Researcher: The target is the high-potential iron-sulfur protein from Chitinibacteraceae: MPTRRTFLLQTLPAASLAMVLARVVRAEDPLLAESDPDAIKLSYVADASKVDKARHPSYAAGQRCDTCELYNPPANSATGACSLIKGKQVAGAGWCDQYVP

The starting antibody Fv, with each chain numbered sequentially, is: VH: EVQLVESGGGLVQPGGSLRLSCAASGFTLGNFAMNWVRQAPGKGLEWVGEIGDDDDDDTTHYAESVKGRFTISRDDSKNSLYLQMNSLKTEDTAVYYCARMFTTYTPSGIPSIHYDPWGQGTTVTVSS VL: DIVMTQTPLSLSVTPGQPASISCKSSQSLLYGGVKTYLNWVLQKPGQSPQRLIYEASKRAKGVPDRFSGSGSGTDFTLKISRVEAEDVGVYYCMQVLESLTFGQGTKLEIK

Predicted complex (target, then binder):
């Protein structure tokens, strides 16, 4: 946990480290529901196998949160953080339309 | 497939204005911080400025060399990033790239920072 | 601004031979005692930059394992263990700790 004063006092550009640090997600945070406005905005589903390819032609087999570069923690977790989602976890087996391979 | 395509470059006289566009496809531009980077002929890369994602209220920052003359904006309805360049100088002659910034986090909250993809660039020539 | 200094500015390498590029920053790129905010990008002839290395030593997805990065603090090295024809281009180190700054670039050519 970044609790040091030095960590918090560093001045960074808007697209830099300071801007992204506000998005820390904790292990006890709730799982993102598919009905959540944040999930709808990203076309998030908790199970990638249920993606409607007709509605999402960018989807390809193998795309999952746990293979996405935006996903934390490592791929062997059932749930984790996504850099685009504040305050909630996502399913590792899930998918969204912002997938970064 | 994610892509960025810049356009709007051209020949302009010193003191003139030009507006560059960067069209994003395969991702929603407002979900990411975006950057402009330029490359003068025969020279290296130079950062121009950045705009934060939608959660950062589109906060902008600029290199000192362009501050007050250049403005970065985003139009979410067109999934496009813009660079408005005013009071152009010959030293602004360059290829201009846009680049997406994205992060990966660890549980510690200290992220990795990546710039990908980059566009193919658009050329601005400022000459009498 | 953090000044990034690369050496050499150009390299001419026989295919199959190693290459090494040095990058120095004017201040430490280590953040929070944990992560080093130094990236490497390659700009192939006629192309835009593409990412190679992040956090000084980690290969970006899809980057061949003949590329390796090392260093910490202010001194960094990019190595190519066996140069191939497709590796030609200009290599830039870049700091991503604050307002982006780049090294001058190192042009790699095949002789």
């Amino acid at each position: 946990m970044p609790t040091r004063r030095t960590f918090l006092l560093q001045t960074l550009p808007a697209a830099s480290l300071a801007m992204v640090l506000a998005r820390v997600v904790r292990a006890e945070d709730p799982l993102l529901a598919e009905s959540d406005p944040d999930a709808i905005k990203l076309s998030y589903v908790a199970d990638a196998s249920k993606v409607d390819k007709a509605r999402h032609p960018s989807y390809a087999a193998g795309q999952r949160c746990d293979t996405c570069e935006l996903y934390n923690p490592p791929a062997n977790s059932a749930t984790g953080a996504c850099s685009l989602i504040k305050g909630k976890q996502v399913a590792g087996a899930g998918w969204c339309d912002q997938y970064v391979p | 497939e994610v892509q960025l395509v810049e356009s709007g470059g051209g020949l302009v006289q010193p003191g003139g204005s030009l507006r560059l566009s960067c069209a994003a496809s395969g991702f929603t531009l407002g979900n990411f911080a975006m950057n402009w980077v330029r490359q003068a002929p025969g020279k290296g890369l130079e950062w121009v400025g950045e705009i934060g994602d939608d959660d950062d209220d589109d906060t902008t920052h600029y290199a000192e060399s362009v501050k007050g003359r250049f403005t970065i904006s985003r139009d979410d309805s067109k999934n496009s990033l813009y660079l408005q360049m005013n009071s152009l100088k010959t030293e602004d002659t360059a290829v201009y790239y846009c680049a997406r910034m994205f992060t990966t986090y660890t549980p510690s909250g200290i992220p990795s920072i990546h710039y990908d993809p980059w566009g193919q660039g658009t050329t601005v020539t400022v000459s009498s | 601004d953090i000044v990034m200094t690369q050496t050499p500015l150009s390299l001419s390498v026989t295919p199959g031979q190693p290459a090494s590029i040095s990058c120095k920053s004017s201040q430490s790129l280590l953040y929070g005692g944990v992560k080093t905010y130094l990236n490497w990008v390659l700009q192939k002839p006629g192309q835009s930059p593409q990412r190679l290395i992040y956090e000084a030593s980690k290969r970006a997805k899809g980057v061949p394992d003949r590329f390796s990065g090392s260093g910490s603090g202010t001194d960094f090295t990019l190595k190519i263990s066996r140069v191939e024809a497709e590796d030609v281009g200009v290599y830039y180190c870049m700091q991503v700790l604050e307002s982006l700054t780049f090294g001058q670039g190192t042009k790699l050519e095949i002789k």

Modeller: All structures and outcomes here are computed predictions, with nothing measured in a lab.

Researcher: What does light L97→F in CDR-L3 do?

Modeller: It is predicted to be neutral. The leucine has no consistent contact with the target, and the larger phenylalanine only grazes target L12, in a shifted pose. The starting design remains the running best.

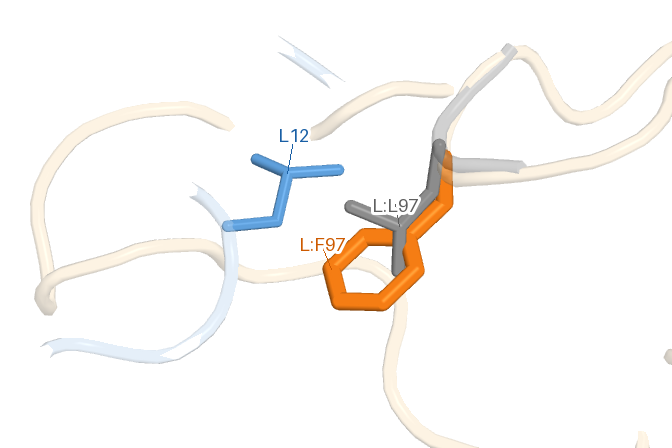
Light L97→F near target L12, with the old binder laid onto the new pose, the old side chain gray, the new one orange and target residues blue. Each close-up shows one of several predicted models, with close polar atoms joined by dashes; the text counts only contacts that most of the models share.

Researcher: And heavy N31→W in CDR-H1?

Modeller: That comes out ahead in the prediction and becomes the running best. Asparagine lies against target L84 and hydrogen-bonds to Q98. Tryptophan gives up that bond but spreads across target K41, L42, L84 and Q98. Leucines and the hydrocarbon stem of a lysine suit a broad ring, so the added nonpolar contact probably outweighs the lost bond.

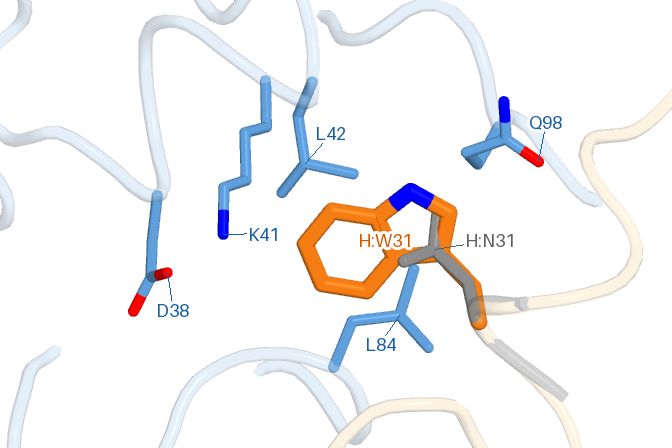
Heavy N31→W with target D38, K41, L42, L84 and Q98.

Researcher: What about removing a hydroxyl in CDR-H3, with heavy Y105→F?

Modeller: The prediction is about level, so tyrosine stays. Phenylalanine loses the hydrogen bond to the backbone of target V20. It still rests against target A22 and S83, adds R23, and keeps the bond from its own backbone to N72. The hydroxyl seems dispensable while the ring remains.

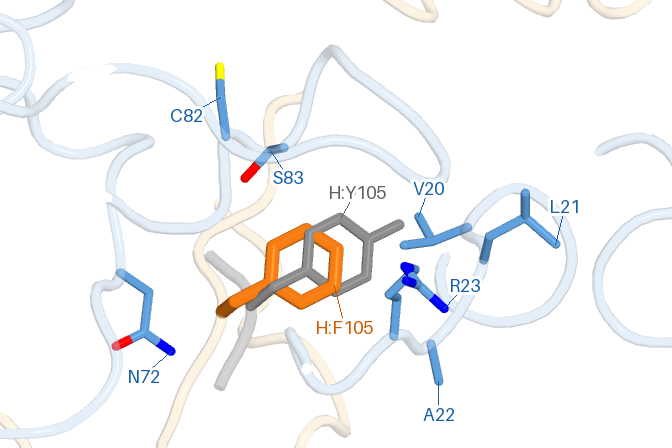
Heavy Y105→F among target V20, A22, R23, N72 and S83.

Researcher: How does heavy T28→N/heavy W31→D/light E98→D fare?

Modeller: It is far less likely to bind, by the model, and is set aside. In the running best, heavy T28 hydrogen-bonds to target Q98, heavy W31 covers the leucine patch, and light E98 in CDR-L3 meets target P13. The mutant cannot be placed reliably, so its contacts are unknown. A small charged group replacing the tryptophan is a plausible cause, but the three mutations cannot be separated.

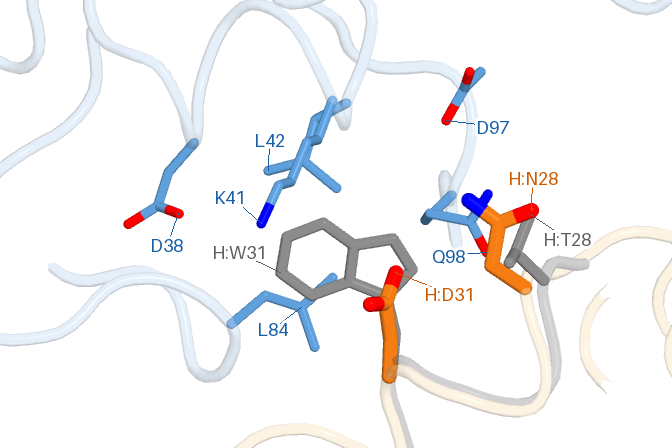
Heavy T28→N/heavy W31→D laid onto the earlier design's pose, near target K41, L42, L84 and Q98.

Researcher: What happens with light K61→S in CDR-L2?

Modeller: Predicted binding hardly changes, and lysine is retained. It reaches target E69 and P101 and hydrogen-bonds to the backbone of P101, whereas the shorter serine only brushes them. Those contacts may be worth little, or a salt bridge gained between heavy D53 and target R23 may compensate.

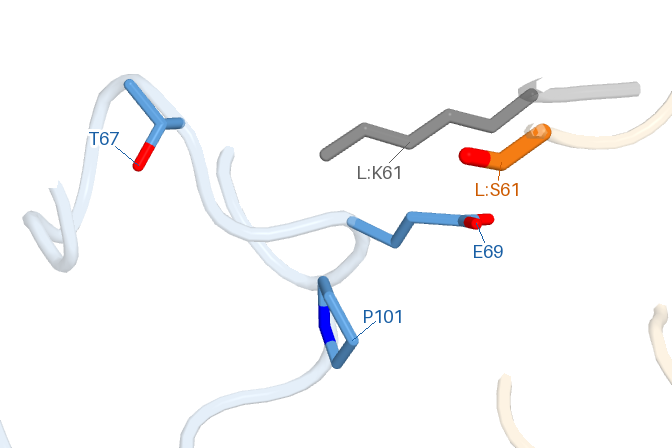
Light K61→S beside target T67, E69 and P101.

Researcher: And heavy W31→D/heavy Y105→D/light K61→S?

Modeller: This mutant falls far behind in the prediction, leaving the running best unchanged. It has no trustworthy pose to inspect. Since the light mutation is neutral alone, suspicion falls on the heavy pair, which removes the rings lying against target L42 and L84 and against target A22 and S83. Aspartate covers less surface and is costly to bury, though I cannot say which loss matters more.

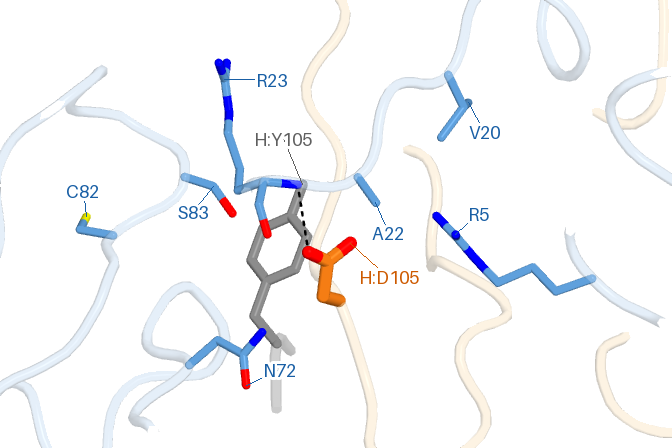
Heavy Y105→D with target V20, A22, R23, N72 and S83.

Researcher: What does heavy D54→W do in CDR-H2?

Modeller: It is predicted to strengthen binding and is carried forward. The aspartate makes no lasting contact, while tryptophan lies against target L84 and K86 and hydrogen-bonds to the backbone of S83. Neighbouring heavy D55 also gains contact with target K86. The benefit probably comes from extending coverage around target L84, which heavy W31 already touches.

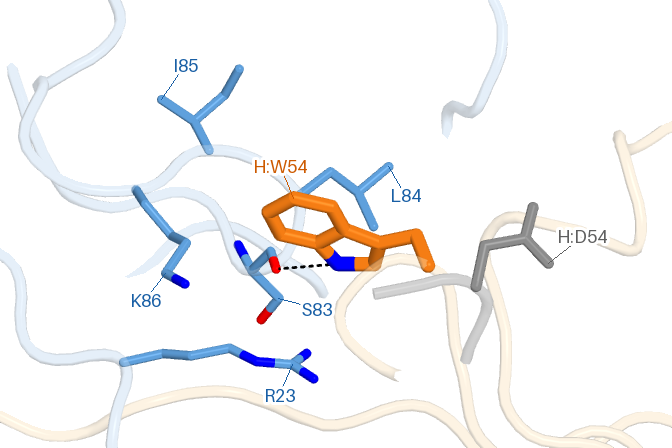
Heavy D54→W alongside target R23, S83, L84, I85 and K86.

Researcher: How about heavy W31→L/heavy W54→E/light K61→S?

Modeller: That is predicted to be strongly deleterious, so the running best stands. The pose moves, and heavy L31 keeps only target Q98 of the tryptophan's partners. Heavy E54 forms a salt bridge with target K41 in place of the contacts around L84, light S61 disengages, and heavy D55 loses target K86. The new charge pair apparently cannot make up for these combined losses.

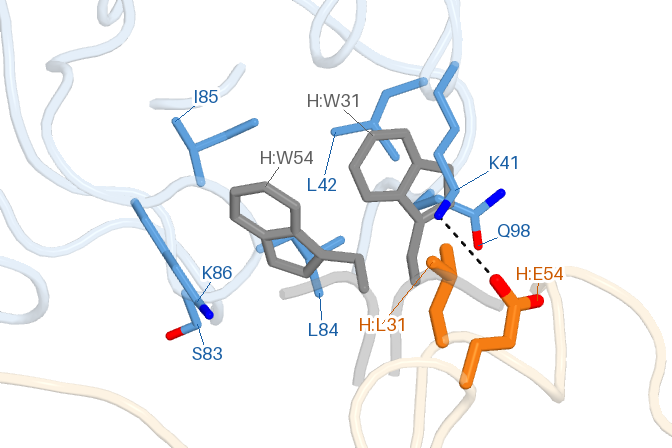
Heavy W31→L/heavy W54→E with target K41, L42, S83, L84, K86 and Q98.

Researcher: And the conservative heavy D56→E, also in CDR-H2?

Modeller: It is about as likely to bind, by the model, and is not kept. Both acids sit against target M19, so the extra methylene preserves the charge and finds no new partner.

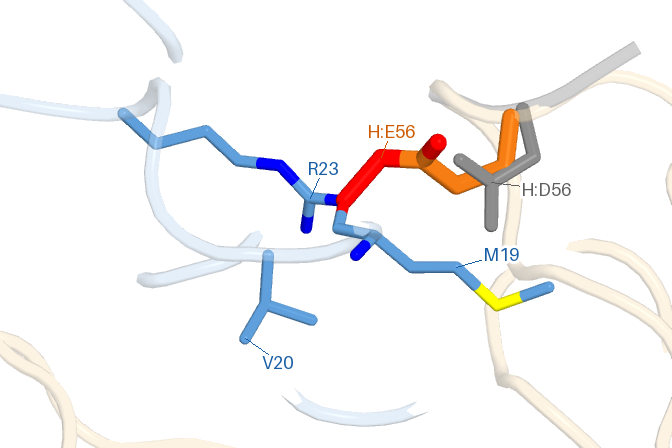
Heavy D56→E near target M19, V20 and R23.

Researcher: What comes of heavy I113→Y in CDR-H3?

Modeller: It is predicted to be beneficial, giving a new running best. Isoleucine contacts target L17, whereas tyrosine, in a shifted pose, lies against target R4. Aromatic rings can pair well with arginine's flat charged group. However, heavy D56 also gains target T3, and the heavy T106 backbone bonds to target N72, so the advantage may come from the wider rearrangement.

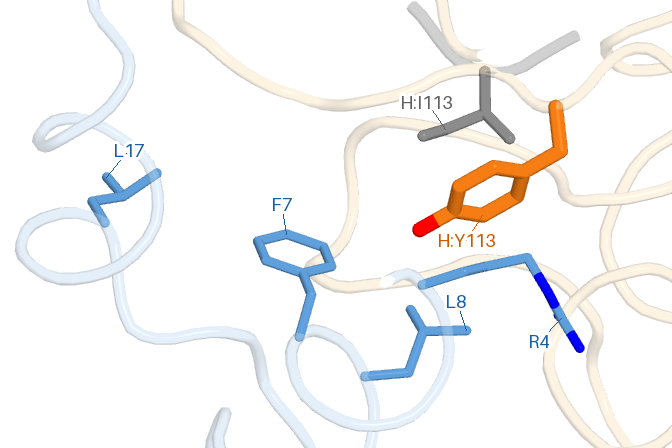
Heavy I113→Y with target R4, F7, L8 and L17.

Researcher: What about light V96→S/light L97→V/light L100→D, all in CDR-L3?

Modeller: The mutant comes out ahead in the prediction, and all three mutations join the running best. Light V96 has a backbone hydrogen bond to target R4 and light L97 skims R4 and L8, while their replacements only graze target R5 and L8. Light position 100 goes from an unengaged leucine to an aspartate forming a salt bridge with target R5. That charge pair is an appealing explanation, but no mutant isolates it, and heavy P107 also gains a backbone bond with target V25.

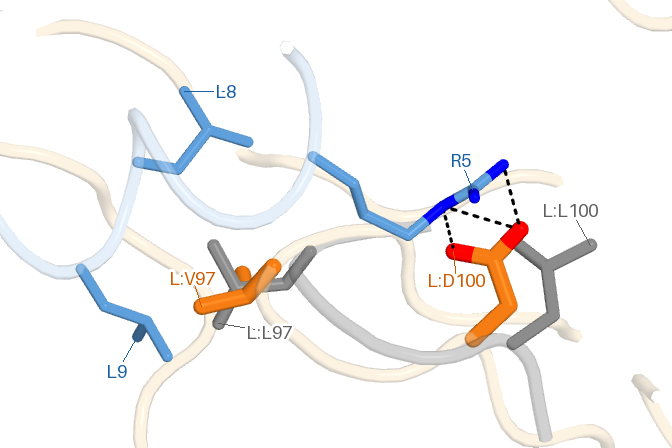
Light L97→V/light L100→D beside target R5, L8 and L9.

Researcher: How does heavy T106→A in CDR-H3 compare?

Modeller: It is predicted to be neutral, and threonine stays. The backbone hydrogen bond to target N72 fades to a marginal contact. Bonds from heavy W54 to target S83 and from heavy P107 to target V25 also disappear. The contacts do not explain why this costs so little.

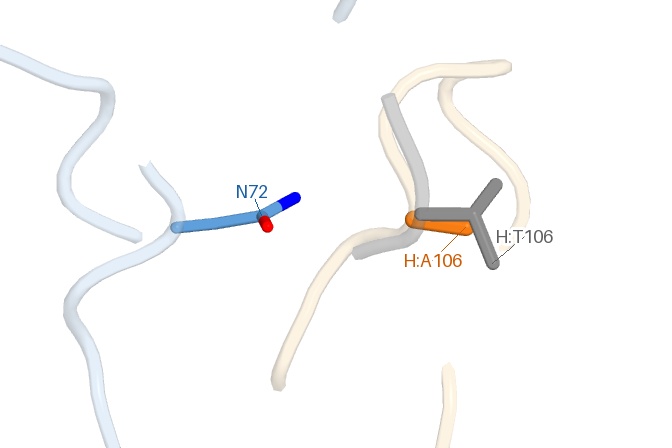
Heavy T106→A next to target N72.

Researcher: And heavy W54→E/heavy M101→E/heavy Y113→L?

Modeller: Together they are predicted to weaken binding, and none is adopted. In a changed pose, heavy E54 has no stable partner where tryptophan covers target L84 and K86. In CDR-H3, heavy position 101 trades a faint contact with target R5 for faint ones with T3 and R4, and heavy L113 still meets target R4. The salt bridge from heavy D55 to target R23 is lost too. Both mutants containing heavy W54→E do worse, which points to the tryptophan without isolating it.

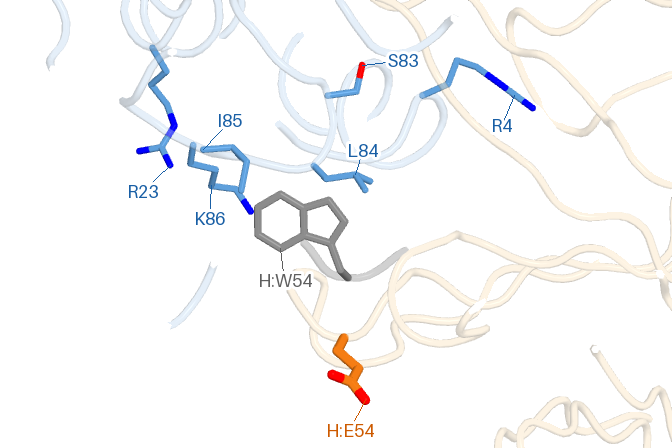
Heavy W54→E with target R4, R23, S83, L84 and K86.

Researcher: What is the effect of heavy N35→S in CDR-H1?

Modeller: It roughly ties in the prediction, so asparagine remains. Asparagine hydrogen-bonds to target R5, and the shorter serine makes no regular contact. That arginine has other partners in the running best, including light D100, which may make this bond expendable.

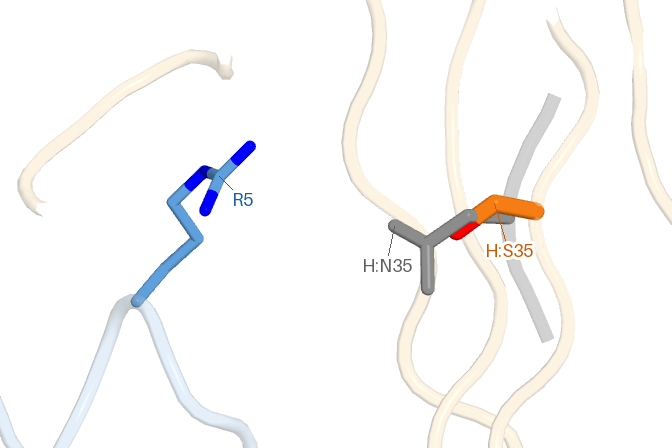
Heavy N35→S near target R5.

Researcher: And heavy T106→H?

Modeller: Predicted binding is essentially unchanged, and the running best keeps threonine. Like alanine, histidine only brushes target N72, and the same bonds to target S83 and V25 go missing. With both a smaller and a larger residue tolerated, this side chain seems to matter little.

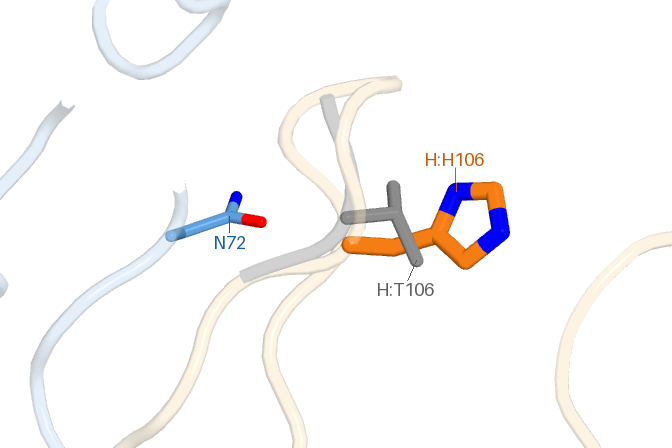
Heavy T106→H next to target N72.

Researcher: Which design is best overall?

Modeller: The one carrying heavy N31→W/D54→W/I113→Y and light V96→S/L97→V/L100→D. It comes out far ahead of the start in the prediction, with a confidently modelled interface. Its sequence is: VH: EVQLVESGGGLVQPGGSLRLSCAASGFTLGWFAMNWVRQAPGKGLEWVGEIGDWDDDDTTHYAESVKGRFTISRDDSKNSLYLQMNSLKTEDTAVYYCARMFTTYTPSGIPSYHYDPWGQGTTVTVSS VL: DIVMTQTPLSLSVTPGQPASISCKSSQSLLYGGVKTYLNWVLQKPGQSPQRLIYEASKRAKGVPDRFSGSGSGTDFTLKISRVEAEDVGVYYCMQSVESDTFGQGTKLEIK

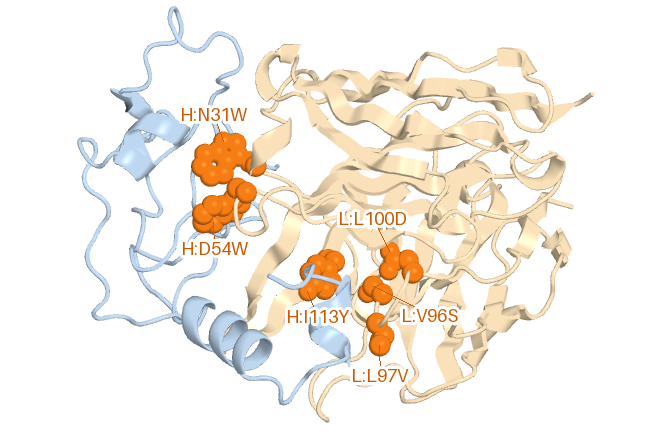
The whole final complex, with the target pale blue, the binder pale orange and side chains that differ from the start as orange spheres.

Researcher: So what does this target want from a binder?

Modeller: The predictions favor large aromatic side chains at three heavy positions, each supported by a single mutation. Tryptophans at heavy 31 and 54 share target L84 and extend over target K41, L42 and K86, while tyrosine at heavy 113 meets target R4. At heavy 105, either tyrosine or phenylalanine serves beside target R23 and S83.

The favored design also sets acids against basic residues, with heavy E50 and light D100 at target R5, and heavy D55 at target R23 and K86. Heavy F102 covers target E69, L70 and V100, light R51 pairs with target E69, and heavy T28 bonds to target Q98. None of these is varied alone, so their individual worth is uncertain.

Heavy 35, 56 and 106 and light 61 and 97 tolerate the single substitutions tried, even where a hydrogen bond is lost. What the predictions disfavor is trading the rings at heavy 31, 54 and 105 for smaller or acidic side chains: every mutant that does so falls behind, though always with other mutations alongside.